# Reshaping a helical minibinder against MoaE

A tryptophan sits on a strand of the molybdopterin biosynthesis protein MoaE from Thermoprotei, offering its broad indole ring to a binding partner. The site around it includes a phenylalanine, two tyrosines and an arginine-rich stretch near the end of the chain.

The target sequence is: MPYIRVGLTESIIDVDSIVNELIEHTKGLGGAIVSFIGYVKGIVDDHRVYELQYTAYQPYTEEVMEKIVVEEVRRNNLLGAIVIHRIGNLKPGDPTIYIFVSANTRKEAFKGASEILERIKHEAPIFKLEKRDDGEYWVIGDGRRVARRRAKNT

The starting binder, 93 residues long, is: MEESEEEREEREREELRKFLRRALDAAQPMLAKLEKKGSSGGGSTKALIERLRFAIAKAERALNSGSPPPLDTYESLFKELFKLLTKIRQALQ

Modelled complex:
């Protein structure tokens, strides 16, 4: 019954198309759509970010994402969810992840969007390499940064 | 000053261990998929399978060791796993 779509793409997504797709499949039952759109930060820890590189492993990554979304849709009584993560090389300001949820109530929609985001960040095998003016860093889950190359110091 | 060099190194090691484990968890299903395909593949596919098996084994030993290795070991293991996973993704297309 709930409408669910997950995916990975190198392309920019047409947000209006996602909203229309979700409304079409939840028409008559919906009341709220909540979206989260992440985008590449230009400054992190006072350093200029040049690029983020997102790597994933299809179809395994998508299978993990779908399992997360199915579980959270059920747990939060969502009417539907569309979750798409971008992969490849992205520049500051580029969208990175699109999470759209539909629910009967706004409370369910906000909670569902938030929980899907947190689980994708911590559980999905999507690897984020952040290239800055002071080095390159793997970004882990909660935004912890671990140097790909140890900073030259001293 | 509150954090000693040893304390900082331990914190960094734990961060790297968690990151390496997630890469390892991605590697095992991809190895299984490559092994199924590899029975009909060429010699280069068999070489990738053996390299990935070796890299997985090294990562597991480092993660399960009672005597933790230097930080650079975790970084090197992740880099090797990541490189192999990239090649396998290309081979499975």
């Amino acid at each position: 019954m709930p409408y669910i779509r997950v995916g990975l793409t190198e392309s920019i997504i047409d947000v209006d198309s996602i909203v229309n797709e979700l409304i079409e499949h939840t028409k008559g039952l919906g009341g709220a759509i909540v979206s989260f759109i992440g985008y590449v930060k230009g400054i992190v820890d006072d350093h200029r970010v040049y690029e983020l590189q997102y790597t994933a492993y299809q179809p395994y990554t998508e299978e993990v994402m779908e399992k997360i979304v199915v579980e959270e849709v059920r747990r939060n009584n969502l009417l539907g969810a569309i979750v798409i993560h971008r992969i490849g090389n992205l520049k500051p300001g580029d969208p990175t992840i699109y999470i759209f949820v539909s629910a009967n109530t706004r409370k369910e929609a906000f909670k569902g969007a938030s929980e899907i985001l947190e689980r994708i960040k911590h559980e999905a095998p999507i690897f984020k390499l952040e290239k800055r003016d002071d080095g390159e860093y793997w970004v882990i889950g909660d935004g912890r940064r671990v140097a790909r190359r140890r900073a030259k110091n001293t | 000053m509150e954090e000693s060099e040893e304390e900082r190194e331990e914190r960094e090691r734990e961060e790297l261990r968690k990151f390496l484990r997630r890469a390892l968890d991605a590697a095992q299903p991809m190895l299984a998929k490559l092994e199924k395909k590899g029975s009909s593949g060429g010699g280069s596919t068999k070489a990738l399978i053996e390299r990935l098996r070796f890299a997985i084994a090294k990562a597991e030993r480092a993660l399960n060791s009672g005597s933790p290795p230097p930080l650079d070991t975790y970084e090197s293991l992740f880099k090797e796993l990541f490189k192999l996973l990239t090649k396998i993704r290309q081979a499975l297309q």

The binder meets the target with helices 1 and 3. Its F19 and F78 lie against the target's F127 and W138, while its M30 and L85 touch the target's Y57. Each trial makes one or more swaps in the working design, the best binder so far, and is compared with it. All structures and binding outcomes here are computed, and none is measured.

## Trial 1: D72->V and L85->M

Both positions are on binder helix 3. D72 has no lasting contact with the target, and L85 rests against target Y57.

The pair leaves the design a stronger binder in the prediction, and both swaps are carried forward. M85 keeps the Y57 contact, and V72 makes no consistent contact. Elsewhere, binder L16 and F78 reach target I140 and binder A26 reaches target P125, while binder F82 leaves target T55. Flexible methionine may let the helices settle more comfortably, but neither swap can be credited alone.

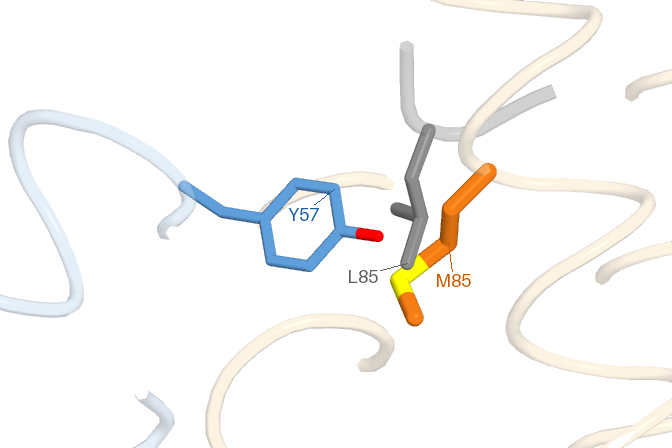
L85->M beside target Y57, with the old side chain in gray, the new one in orange and target residues in blue. These views use one predicted model apiece and draw its polar contacts as dashes; a bond that most other predictions lack is treated as absent in the text.

## Trial 2: F19->A, G42->S and F82->T

F19, on helix 1, touches target F127 and I140. F82, on helix 3, touches target F127 and W138. G42 lies in a loop, out of contact.

In terms of predicted binding, this is a large step backward from the working design. The model cannot place the variant reliably on the target. Alanine and threonine cover much less hydrophobic surface than phenylalanine, so losing the rings is the likely cause, though no swap is tested separately.

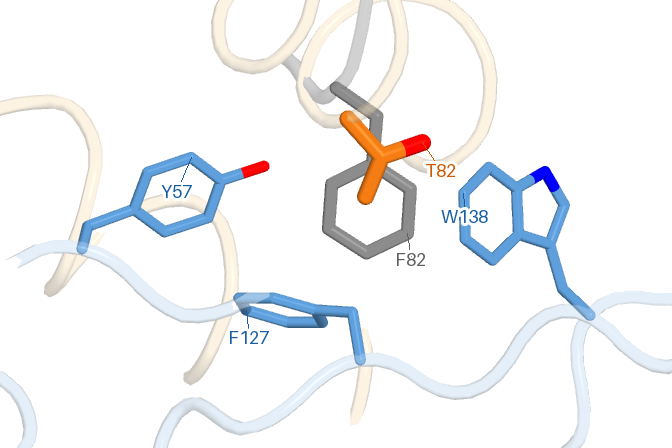
F82->T with target Y57, F127 and W138.

## Trial 3: R22->E and P29->I

On helix 1, R22 hydrogen-bonds to the backbone of target K121, H122 and A124 and lies along E123 and F127. P29 touches target Y60.

The computed effect on binding is a large reduction, and no dependable bound arrangement emerges. Arginine can donate hydrogen bonds to backbone carbonyls at the end of a target helix. Glutamate cannot, and it would bring negative charge near target E123. That is a plausible explanation, although I29 may contribute.

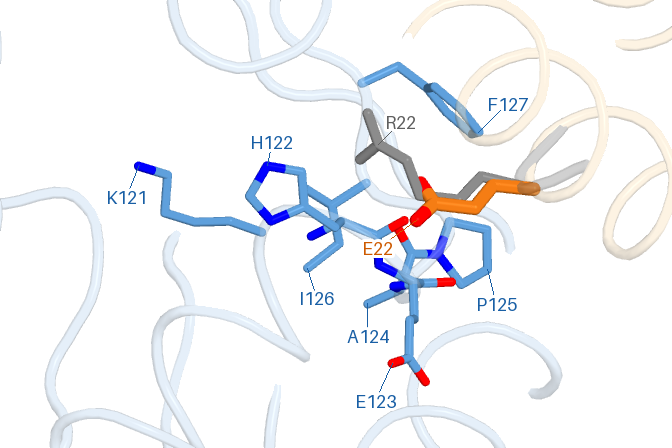
R22->E, overlaid on the working design's pose, with target K121, H122, E123, A124 and F127.

## Trial 4: R89->A

R89, near the end of helix 3, hydrogen-bonds to the backbone of target A56 and leans on Y57.

The R89->A variant is predicted to bind far better and becomes the working design. A89 itself makes no lasting contact. However, binder F82 now touches target T55 and Y57, and binder F78 shifts from target I140 to F127. The long, charged arginine may have cost more than its hydrogen bond returned, keeping helix 3 from seating well. A residue can make a contact and still be a liability.

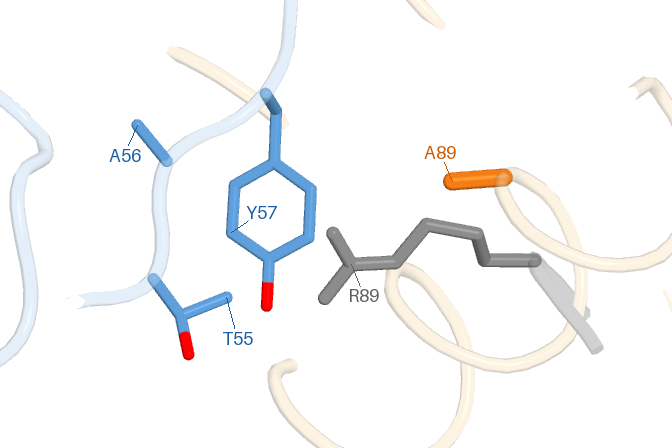
R89->A beside target T55, A56 and Y57.

## Trial 5: L16->M, P29->A and S76->D

On helix 1, L16 only grazes target I140, R144 and V146, and P29 touches target Y60. S76, on helix 3, has no regular partner.

Together these swaps strengthen modelled binding, and all three are kept. M16 rests on I140, A29 retains Y60, and D76 forms a salt bridge with target R150, although binder E12 loses its bridge to target R144. An acid suits the target's basic tail, and alanine suits a helix better than proline does. Any of these could account for the gain.

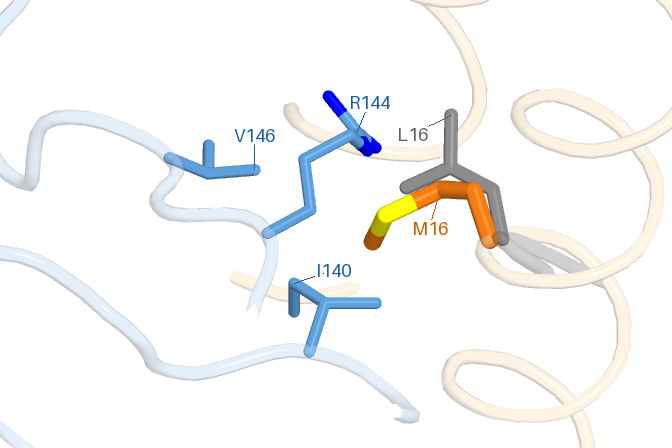
L16->M with target I140, R144 and V146.

## Trial 6: E15->D, K33->D and D76->Y

On helix 1, E15 sits near the like-charged target D142, and K33 brushes target P59. D76 holds the salt bridge to target R150.

From what the model says, this set likely diminishes binding a great deal. D15 only skims target I140 and R144, while D33 and Y76 find no stable partner. Losing the salt bridge may matter, as may placing two aspartates, which are poor helix formers, in helix 1.

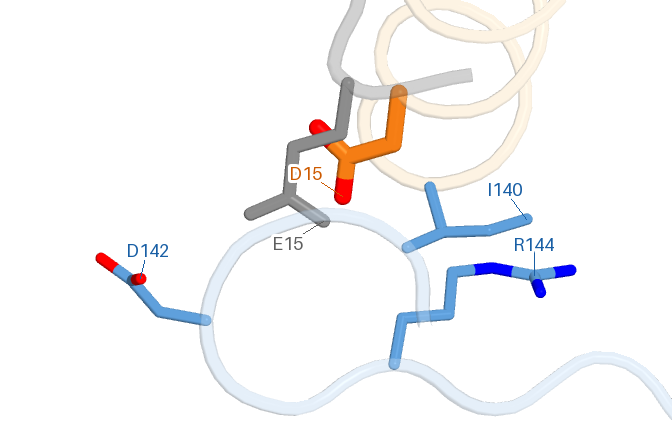
E15->D with target I140, D142 and R144.

## Trial 7: E75->M and M85->R

On helix 3, E75 forms a salt bridge with target R144 and touches V146. M85 lies against target Y57.

These swaps leave the design a much weaker binder by prediction, with no trustworthy placement on the target. One removes an acid facing a basic region, and the other puts a charge where leucine and methionine have both fitted. Either could be responsible.

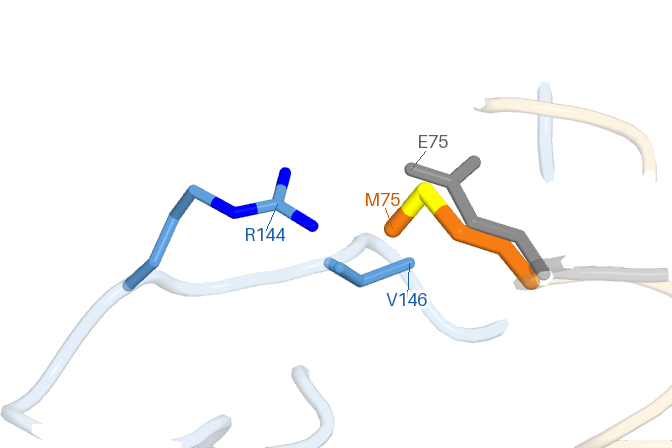
E75->M, overlaid on the working design's pose, with target R144 and V146.

## Trial 8: S39->G and S40->N

Both serines lie in a binder loop and make no sustained contact with the target.

For computed binding, the pair is neither a gain nor a loss, and the working design stands. The new residues also stay clear of the target, which probably explains the indifference. Binder K79 loses a hydrogen bond to the backbone of target R148, at no evident cost.

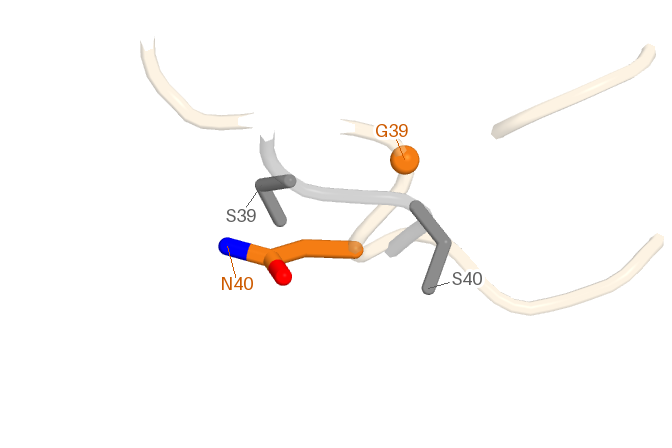
S39->G and S40->N, with no target residue close enough to draw.

## Trial 9: K79->E and A89->Q

On helix 3, K79 hydrogen-bonds to the backbone of target A147 and R148, but its positive charge sits close to target R150. A89 is out of contact.

The predicted effect on binding is an improvement, and both swaps join the working design. E79 forms a salt bridge with R148 and a hydrogen bond with target W138. Q89 hydrogen-bonds to the backbone of target A56 and Q58 and touches Y57. Binder E75 also changes partner, from target R144 to R149.

Reversing the charge at 79 plausibly turns repulsion into attraction. Glutamine at 89, shorter than arginine and neutral, may reach the backbone without the earlier penalty. Their separate contributions are unknown.

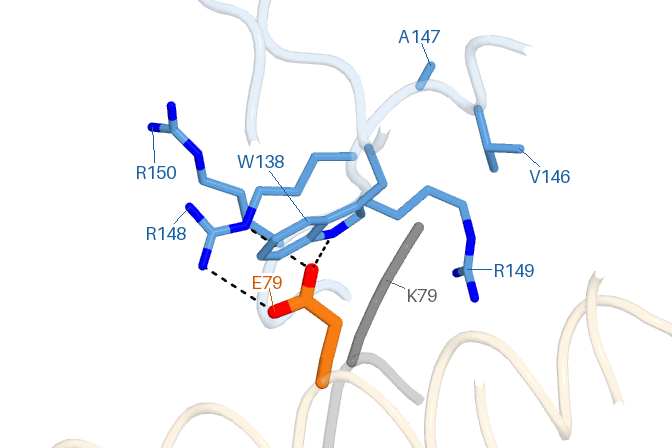
K79->E with target W138, A147, R148, R149 and R150.

## Trial 10: E80->D

E80, on helix 3, has no persistent target contact.

The E80->D variant shows no predicted gain or loss and is not adopted. D80 does form a salt bridge with target R150. An exposed bridge may be worth little when it competes with water, and the swap leaves the binder's charge unchanged.

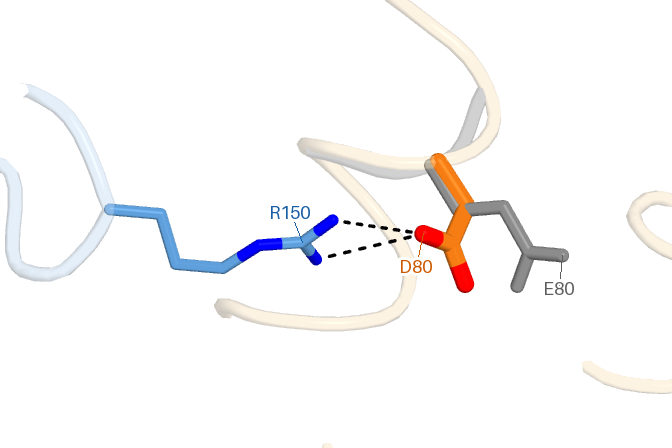
E80->D beside target R150.

## Trial 11: T86->N

T86, on helix 3, hydrogen-bonds to target Y57.

This swap leaves modelled binding about as it is, so threonine stays. N86 keeps the hydrogen bond and also rests against Y57. Meanwhile, binder F82 loses its touch on target F127 and its backbone bond to Y57, and binder R22 loses its bond to target A124. Gains and losses may simply cancel.

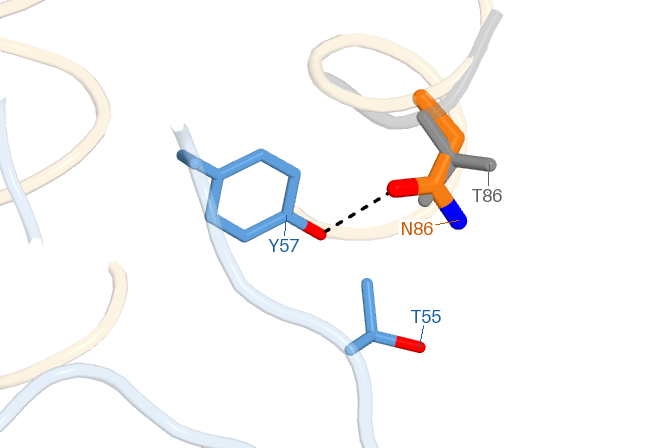
T86->N with target T55 and Y57.

## Trial 12: R22->S and A23->F

R22 bonds to the backbone of target K121, H122 and A124. Its helix 1 neighbour A23 sits against target F127.

The model suggests that this pair greatly diminishes binding. S22 touches only target E123, and the backbone bonds are gone. F23 spreads across target Y57, P125, I126 and F127, while binder F19 loses F127 and W138. Serine is probably too short to replace arginine, and the new ring may displace a well-placed one.

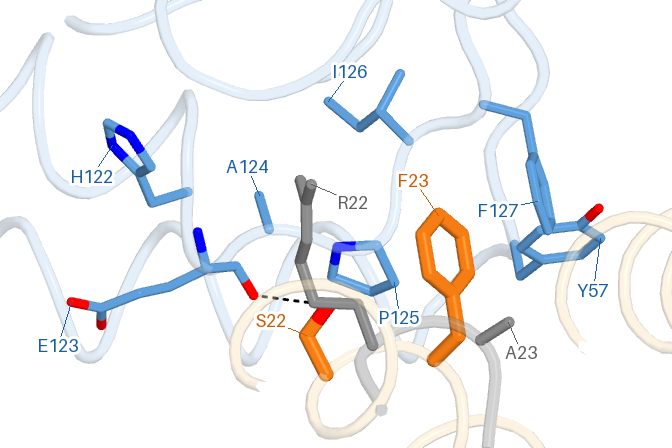
R22->S and A23->F with target Y57, H122, E123, P125, I126 and F127.

## Trial 13: R22->F

Here R22 changes alone. Besides its backbone hydrogen bonds, it lies along target H122, E123 and F127.

R22->F leaves the design a weaker binder in the prediction. F22 keeps contact with E123 and F127, but its ring cannot donate those hydrogen bonds. Glutamate, serine and phenylalanine all appear in poorer variants, which suggests that this position needs both arginine's reach and its donor groups.

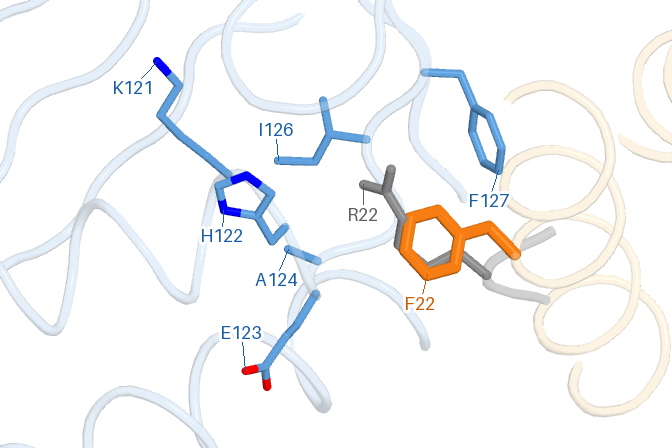
R22->F with target K121, H122, E123, A124 and F127.

## Trial 14: A26->N and E75->Q

A26, on helix 1, touches target Y60. E75, on helix 3, forms a salt bridge with target R149.

In terms of expected binding, the pair is level with the working design and is not kept. N26 touches target Y57, Y60 and P125. Q75 gives up the salt bridge but lies against target V146 and R149 and hydrogen-bonds to the backbone of A147. The charge at 75 therefore seems replaceable, unless one swap masks the other.

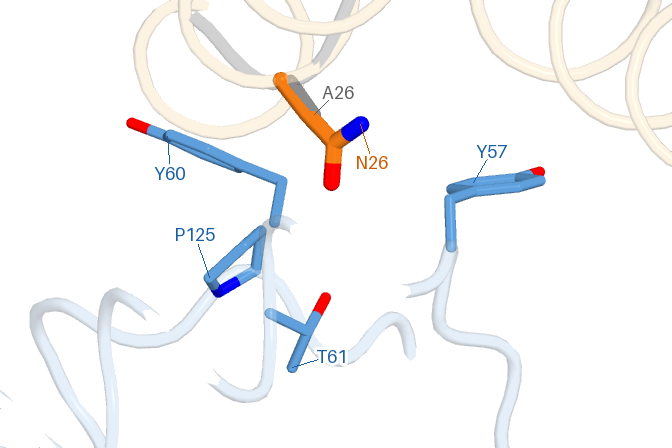
A26->N with target Y57, Y60 and P125.

## Trial 15: A26->F

The same small residue beside target Y60 now changes alone.

The computed effect on binding is a large reduction. F26 touches target Y60, A124 and P125, but binder R22 loses its bond to the backbone of target K121, and binder E12 leaves target R144. A space that accepts alanine, and apparently asparagine, may be too tight for a ring, which would nudge helix 1 out of position.

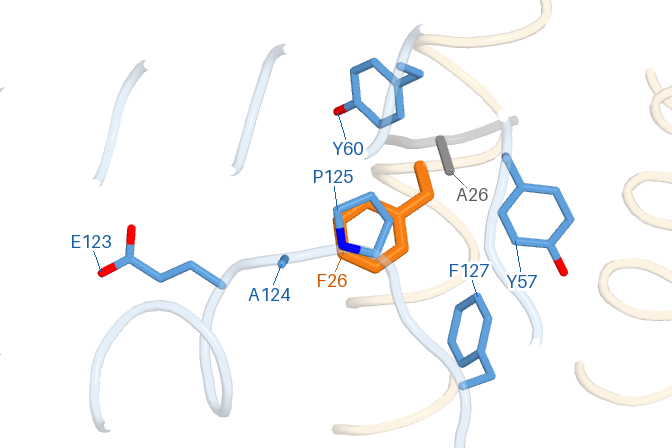
A26->F with target Y57, Y60, A124 and P125.

## The resulting design

The best design overall comes from trial 9: MEESEEEREEREREEMRKFLRRALDAAQAMLAKLEKKGSSGGGSTKALIERLRFAIAKAERALNSGSPPPLVTYEDLFEELFKLMTKIQQALQ

Relative to the start, it carries L16->M, P29->A, D72->V, S76->D, K79->E, L85->M and R89->Q. It is predicted to bind far better, and its interface is modelled with confidence.

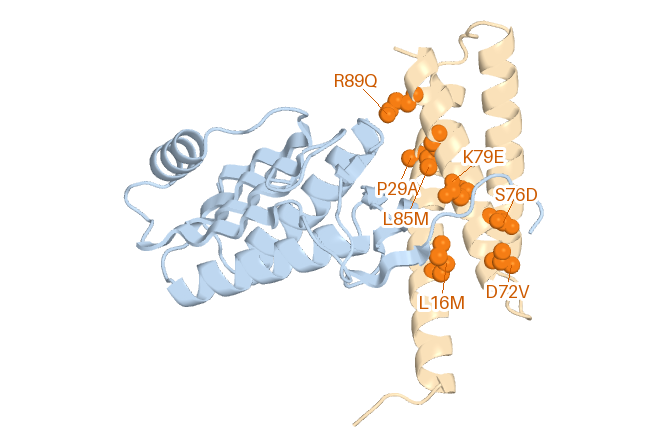
The whole final complex, with the target in pale blue, the binder in pale orange and side chains that differ from the start as orange spheres.

## What this target wants from a binder

The predictions favor an aromatic core, with binder F19, F78 and F82 covering target F127 and W138. Beside it, they favor arginine at binder position 22, bonding to the backbone of target K121, H122 and A124. Small residues at binder positions 23, 26 and 29 suit the close approach to target F127 and Y60.

Around target Y57, the favored binder has methionine at 85, a small hydrogen-bonding residue at 86, and a neutral residue at 89, where glutamine can reach the target backbone. Toward the target's basic tail, acids at binder positions 76 and 79 pair with R149 and R148, while 75 appears to accept glutamate or glutamine.

The predictions argue against replacing R22, putting a ring at 26 or keeping arginine at 89. Less certainly, because these swaps come in groups, they also disfavor shrinking F19 and F82, enlarging A23, or placing a positive charge at 79 or 85. Extra contacts help only when the core interactions stay seated.